Engineer: A loop proline, ringed by binder side chains, marks this site on a FaeA-like family protein from Salmonella enterica. The binder is a nanobody, numbered sequentially rather than by an antibody scheme.

Target: MTSEQADIRRPEAGNIVAFMRTRVAAEGPVVFRSREIADATGLTIYQVHFWLMSLRTAGVVEKVNAGRGRPGVWVLK

Starting binder: EVQLLESGGGEVQPGGSLRLSCAASGSNAGVIYMSWYRQAPGKQREWVSTIYADGRTNYAESVKGRFTISRDNAKNTLYLQMSSLRAEDTAVYYCARAVLLDPNSDDVRRYWGQGTLVTVKP

This is the structural model for those sequences.
Amino acid sequence: MTSEQADIRRPEAGNIVAFMRTRVAAEGPVVFRSREIADATGLTIYQVHFWLMSLRTAGVVEKVNAGRGRPGVWVLK
Amino acid sequence: EVQLLESGGGEVQPGGSLRLSCAASGSNAGVIYMSWYRQAPGKQREWVSTIYADGRTNYAESVKGRFTISRDNAKNTLYLQMSSLRAEDTAVYYCARAVLLDPNSDDVRRYWGQGTLVTVKP
Repeated sequence: MTSEQADIRRPEAGNIVAFMRTRVAAEGPVVFRSREIADATGLTIYQVHFWLMSLRTAGVVEKVNAGRGRPGVWVLK
Repeated sequence: EVQLLESGGGEVQPGGSLRLSCAASGSNAGVIYMSWYRQAPGKQREWVSTIYADGRTNYAESVKGRFTISRDNAKNTLYLQMSSLRAEDTAVYYCARAVLLDPNSDDVRRYWGQGTLVTVKP
């Protein structure tokens, strides 16, 4: 894995962002959890966590809850 | 317990303006975002606008350029400035707030106000 993992042009990261943007446009504001993203994108929970952390570093998403090892609650920035 | 109280609804002519307010009781700790929704008779409740804790705003396409969401954190109050009102804007308007009750949990709760009626006369 390289430092480019946060680039939303990568297929996995792009799919996550596209899902999140589509949901917000259709339903208004929501919070997202890794399981629902995994279900929607076909990625594993591990892949979703990895790409969400990369997108967070890039400023594309925000994790709104604290706590190491707890299920993340995410919002699109 | 958080209570949300909307005000500012009423009757207005087409092209007119109204400002809705939503006063929240209690702490604003843990607020993720605050939103306006509306529900016209016989229709599903639809999203109107959102302001996030960091101040970002977002709007449904049908209201972009006509409605402005804002907040006053000192007064714990959410606003919706509506202008260029049309008949299709007639609805009960609800404010909503999403809150993370414990920062170390994933327990997000959504709270709703009782609504304020906006009627745009034909």

How do they meet?

Analyst: Every structure and binding effect here is computed, and none is measured. The binder's Y33, W47 and T50 surround that proline, target P29. Binder I32 and V108 cover nearby target valines, while the CDR3 backbone hydrogen-bonds to target R33, N65 and A66.

Engineer: How does a binder with R to Q at position 56 and P to T at position 103 rank against the start?

Analyst: Level with it, by prediction, so the start remains the baseline. In CDR2, Q56 loses the arginine's hydrogen bond to the target's L76 backbone, while binder D54 gains a salt bridge with target K77, perhaps compensating. T103 keeps the backbone bond to target A66.

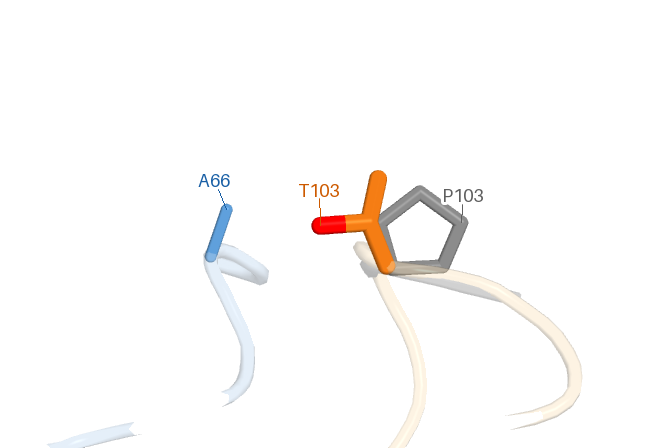
P to T at position 103 beside target A66, with the old side chain gray, the new one orange and the target blue. Throughout, dashed lines are the polar contacts of just the one model drawn; some don't hold up in repeat predictions, and the text doesn't count them.

Engineer: What do you anticipate from Y to E at position 33, D to N at 54 and D to M at 106?

Analyst: A large predicted decline. In the baseline, Y33 lies against target P29 and V30, D54 near target E62, and D106 against target P71. The variant has no reliable placement, so the cost of putting glutamate on a nonpolar patch is only a guess.

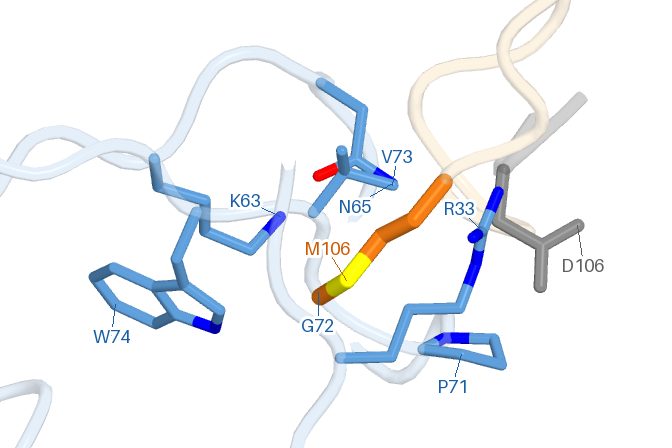
D to M at position 106, overlaid on the baseline pose near target R33, N65 and P71.

Engineer: Would R to Y at position 56 with V to W at 108 bind better or worse?

Analyst: Far worse, as modelled. Binder V108 fits against target V31 and V73, where tryptophan may be too bulky, but no dependable structure emerges to separate that from losing R56.

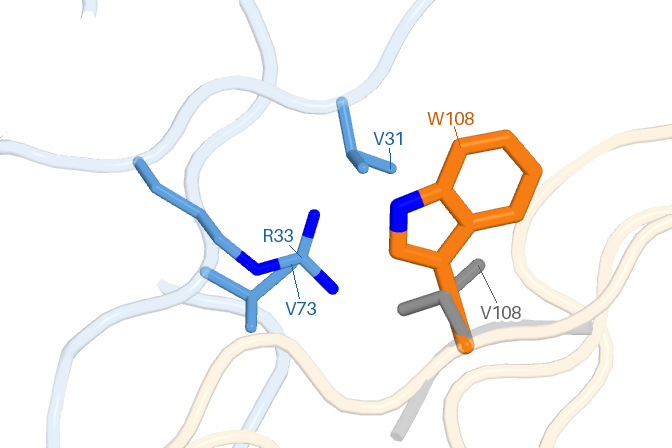
V to W at position 108, overlaid on the baseline pose near target V31, R33 and V73.

Engineer: What happens with I to L at position 32, S to Q at 105 and D to Y at 106?

Analyst: Predicted binding gets much weaker. The original residues meet target V31 and V64, N65, and R33 and P71, respectively. Where their replacements sit is uncertain, so no single change takes the blame.

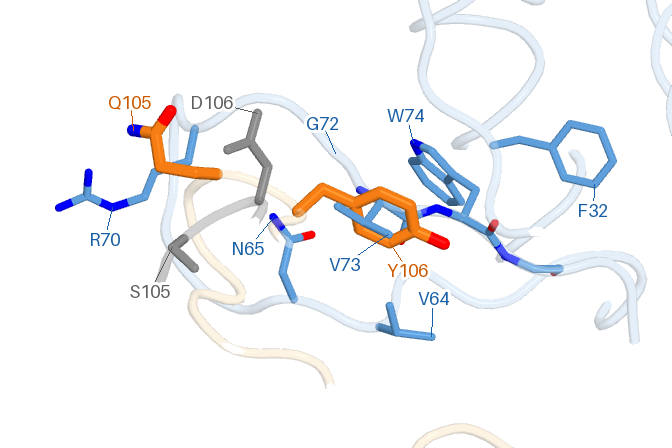
D to Y at position 106 and S to Q at 105, overlaid on the baseline pose near target N65, R70 and V73.

Engineer: Where do R to K at position 56 and D to I at 106 rank?

Analyst: Below the baseline, computationally. Lysine keeps the charge but may miss arginine's bond to target L76, and isoleucine removes an acid near target R33. The modelled complex is too uncertain to confirm either explanation.

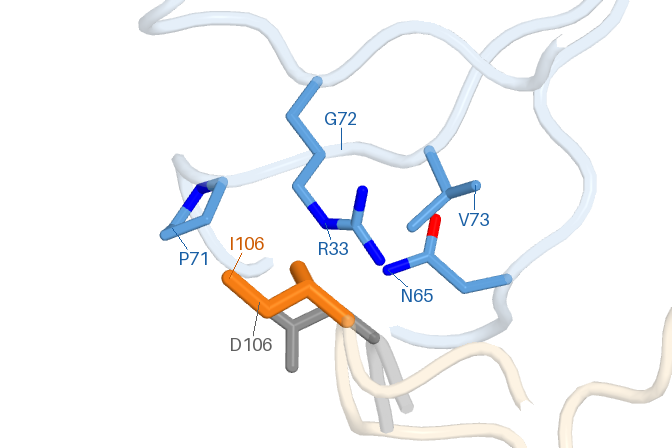
D to I at position 106, with target R33, N65 and P71.

Engineer: What would you expect from I to Y at position 32, R to F at 56 and D to W at 106?

Analyst: A steep decline in predicted binding. Aromatic rings replace residues touching target V31, K77 and P71. Crowding is plausible, though the variant settles into no trustworthy arrangement.

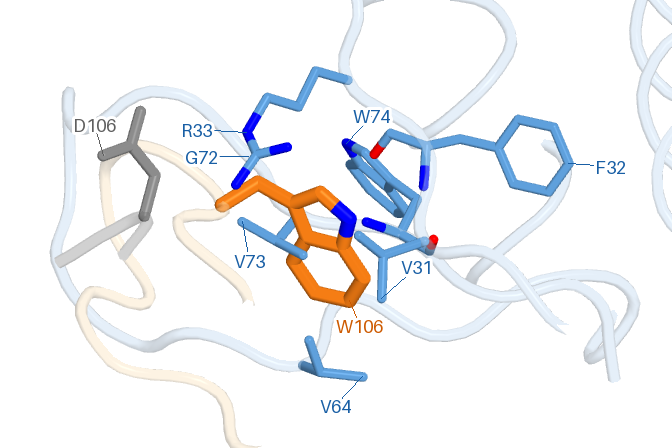
D to W at position 106, overlaid on the baseline pose near target R33, G72 and V73.

Engineer: Is N to Y at position 104, with D to F at 106 and R to I at 110, better or worse?

Analyst: Much worse in prediction, with no clear binding mode. Binder N104 and R110 only graze the target, whereas D106 rests on target P71. Every variant replacing D106 has fallen, suggesting that this small acid matters, although it never changes alone.

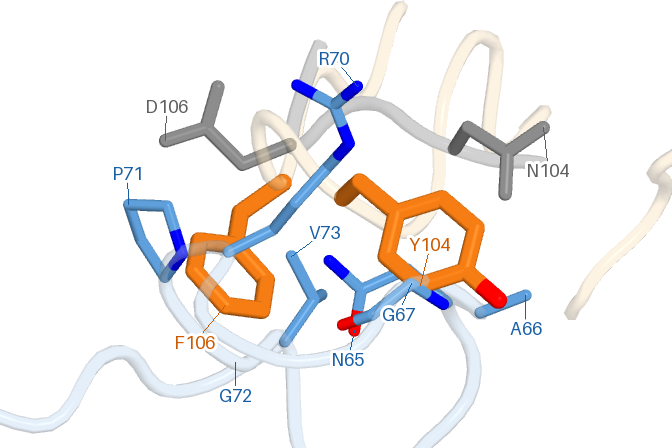
D to F at position 106 and N to Y at 104, overlaid on the baseline pose near target A66, R70 and P71.

Engineer: What happens with Y to F at position 52, A to S at 53 and V to I at 99?

Analyst: Predicted binding improves, and this becomes the baseline. F52 in CDR2 rests against target P29, which the tyrosine only brushed, and aromatic faces suit proline rings. Binder W47 gains contact with target E27, while Y33 loses its packing against P29. S53 and I99 make no lasting contact but could shape their loops, so the credit stays shared.

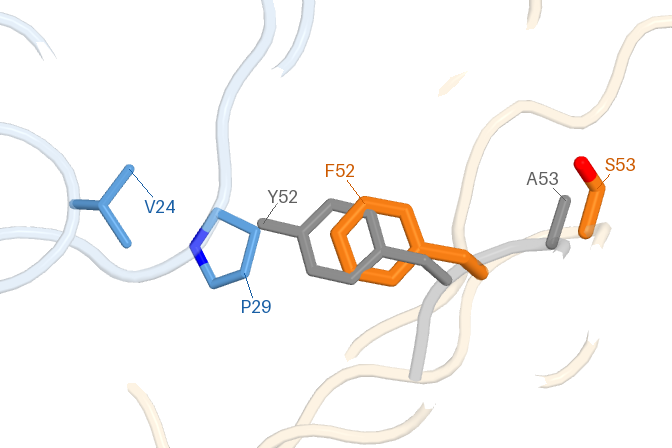
Y to F at position 52 and A to S at 53, with target V24 and P29.

Engineer: How do Y to L at position 33, F to Y at 52 and S to T at 105 rank?

Analyst: Above the baseline in prediction, so all three carry forward. In CDR1, L33 reaches target P29, V30 and V31, where the tyrosine covered only V30. A compact aliphatic side chain seems to fit this nonpolar stretch. Y52 stays against P29, T105 keeps the backbone bond to target N65, and binder D106 now leans on target R33.

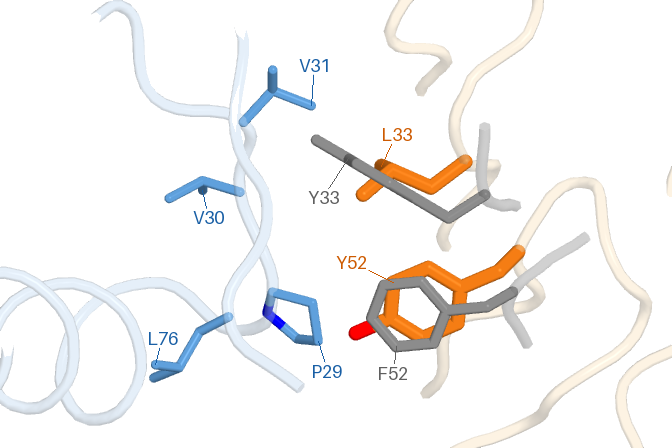
Y to L at position 33 and F to Y at 52, with target P29, V30 and V31.

Engineer: What do you anticipate from M to D at position 34, Y to F at 52 and R to V at 110?

Analyst: A large computed decline, with no credible docking. Phenylalanine at 52 has already been tolerated, and R110 only skims target E27 and V30. Binder M34 makes no steady contact, but this position usually points into a nanobody's core, where a charge could disturb the fold.

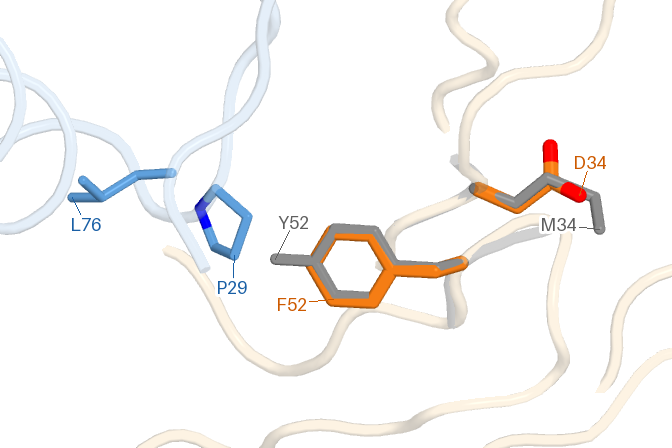
Y to F at position 52 and M to D at 34, overlaid on the baseline pose near target P29 and L76.

Engineer: Would A to F at position 98 with T to S at 105 bind better or worse?

Analyst: Better, as predicted by the modelling, making this the new baseline. At the base of CDR3, alanine hardly reaches target V31, while F98 covers both V30 and V31, probably filling a hydrophobic gap. S105 keeps the backbone bond to target N65, and binder V108 adds contact with target R33. The ring is the likelier contributor, though it is not isolated.

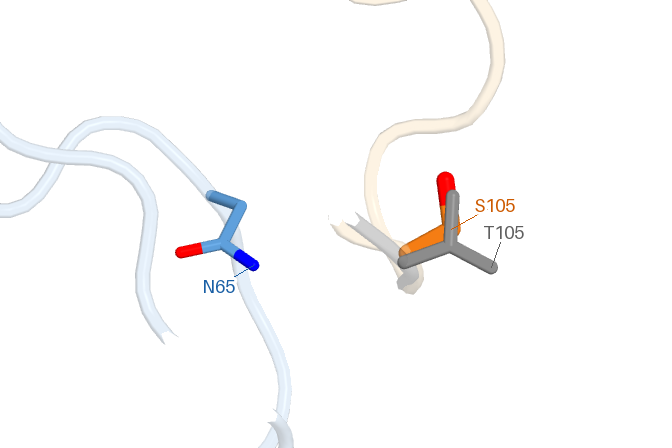
T to S at position 105, with target N65.

Engineer: What happens with T to M at position 50, N to E at 104 and R to V at 110?

Analyst: Expected binding gets far weaker. Binder T50 sits directly against target P29, while the other two are peripheral. Methionine may be too long there, but the variant's geometry is unresolved.

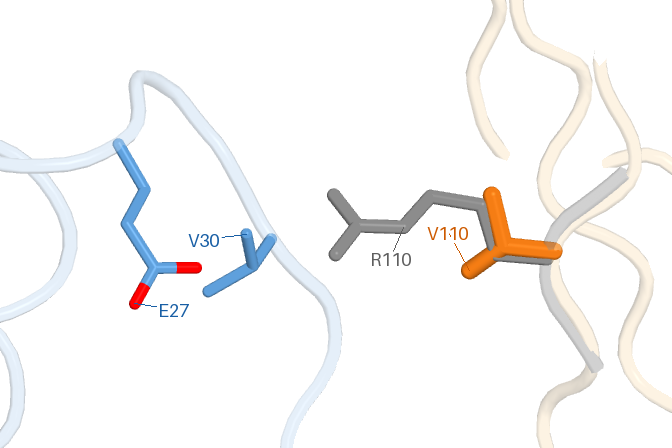
R to V at position 110, overlaid on the baseline pose near target E27 and V30.

Engineer: Where do Y to I at position 52 and F to M at 98 rank?

Analyst: Far below the baseline, by prediction. I52 loses target P29, and M98 keeps target V31 but not V30. Binder D106 and V108 also stop pressing against target R33, despite gains elsewhere. Both replacements are hydrophobic, so the flat shape of the lost rings may be what counts.

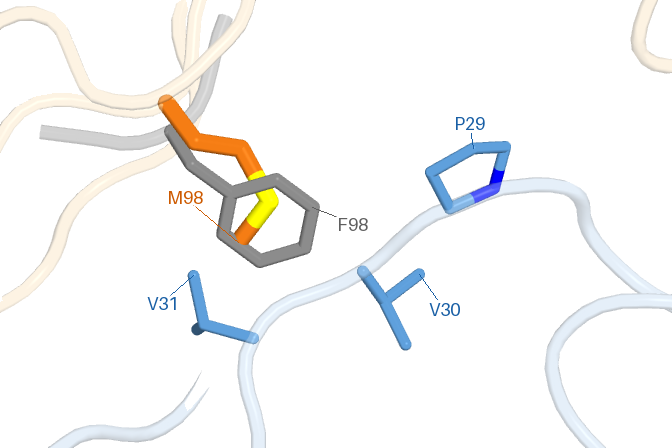
F to M at position 98, with target P29, V30 and V31.

Engineer: What would you expect from Y to F at position 52, N to L at 58 and F to Y at 98?

Analyst: Essentially no predicted change, so the baseline stays. F52 holds target P29 and adds V75, Y98 still covers target V30 and V31, and position 58 only brushes P29 either way. Both aromatic sites appear to accept a ring with or without a hydroxyl.

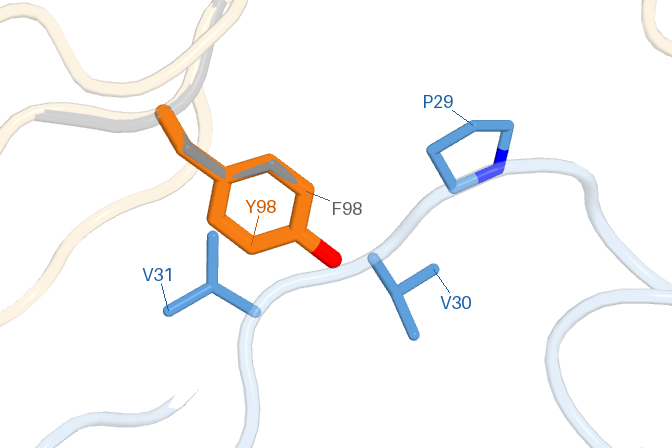
F to Y at position 98, with target P29, V30 and V31.

Engineer: Is R to S at position 56, with P to A at 103 and V to D at 108, better or worse?

Analyst: Far worse, as computed, and the binder shifts. D108 forms a salt bridge with target R33 but gives up target V31 and V73. The backbone at binder 103 and 105 bonds to R33 instead of target A66 and N65, and binder L33 leaves target P29 and V31. Position 56 stays marginal. The new polar bonds apparently cannot repay the lost nonpolar contact.

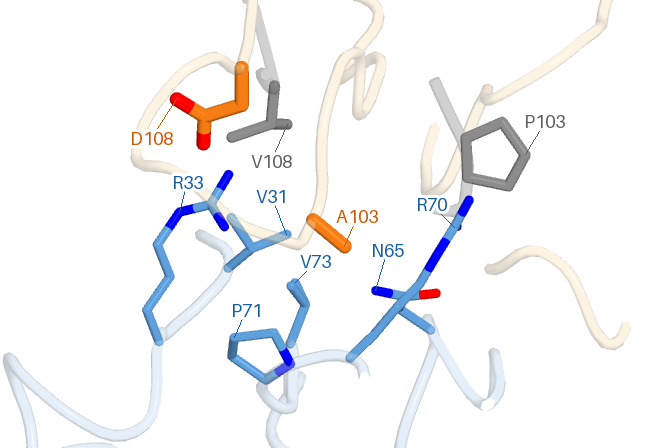
P to A at position 103 and V to D at 108, with the old binder overlaid on the new pose near target V31, R33 and N65.

Engineer: What happens with T to S at position 50, Y to N at 52 and L to I at 100?

Analyst: Modelled binding gets weaker. S50 still touches target P29 and I100 still touches target N65, but N52 loses its hold on the proline. The missing ring is the likeliest cause, and a new salt bridge from binder R110 to target E27 does not rescue the variant.

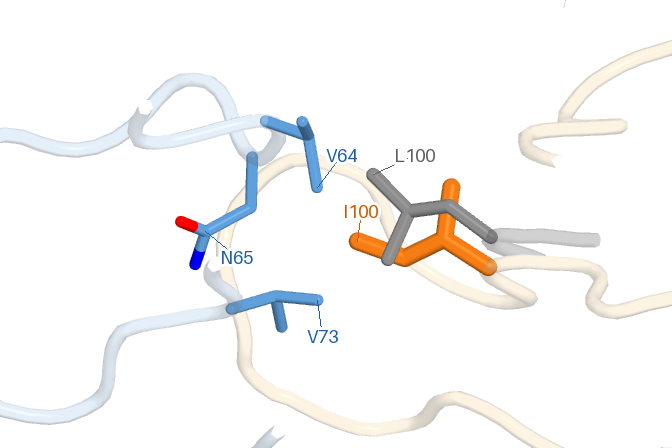
L to I at position 100, with target V64, N65 and V73.

Engineer: How do F to L at position 98 and P to T at 103 rank?

Analyst: Far below the baseline in prediction. L98 reaches target V30 but not V31, binder L33 also loses V31, and binder D106 and V108 ease off target R33. T103 keeps its backbone bond to target A66 and appeared earlier in a neutral variant, which points toward the leucine.

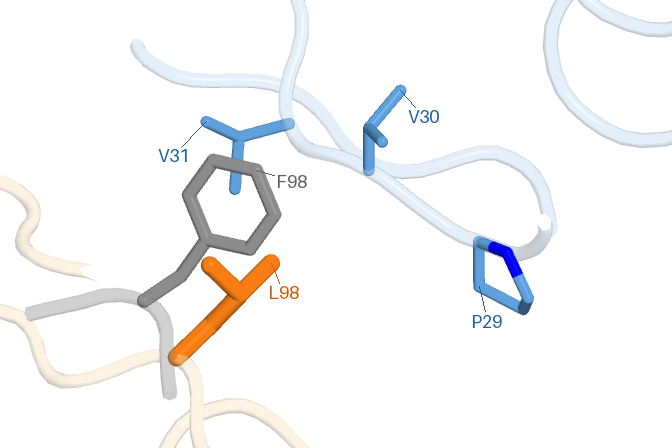
F to L at position 98, with target P29, V30 and V31.

Engineer: Which design comes out best overall?

Analyst: The one carrying Y to L at position 33, A to S at 53, A to F at 98 and V to I at 99. It is predicted to bind far better than the start, with a confidently modelled interface.

Final binder: EVQLLESGGGEVQPGGSLRLSCAASGSNAGVILMSWYRQAPGKQREWVSTIYSDGRTNYAESVKGRFTISRDNAKNTLYLQMSSLRAEDTAVYYCARFILLDPNSDDVRRYWGQGTLVTVKP

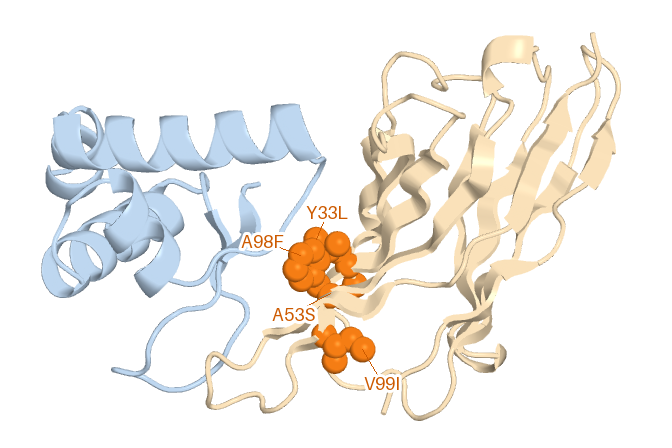
The final complex, with the target pale blue, the binder pale orange and side chains that differ from the start as orange spheres.

Engineer: So what does this target want from a binder?

Analyst: The predictions favor close nonpolar cover of target P29, V30 and V31. On the binder, that means leucine at 33 and phenylalanine or tyrosine at both 52 and 98, supported by I32, W47 and a small residue at 50. They also favor valine at 108 against target V31 and V73, aspartate at 106 beside target R33 and P71, and a CDR3 backbone placed to bond with target N65 and A66.

They disfavor losing either aromatic ring, putting larger side chains at 106, adding bulk or charge at 108, and placing acids at binder 33 or 34. Because the changes always come in groups, each single-position preference remains an inference.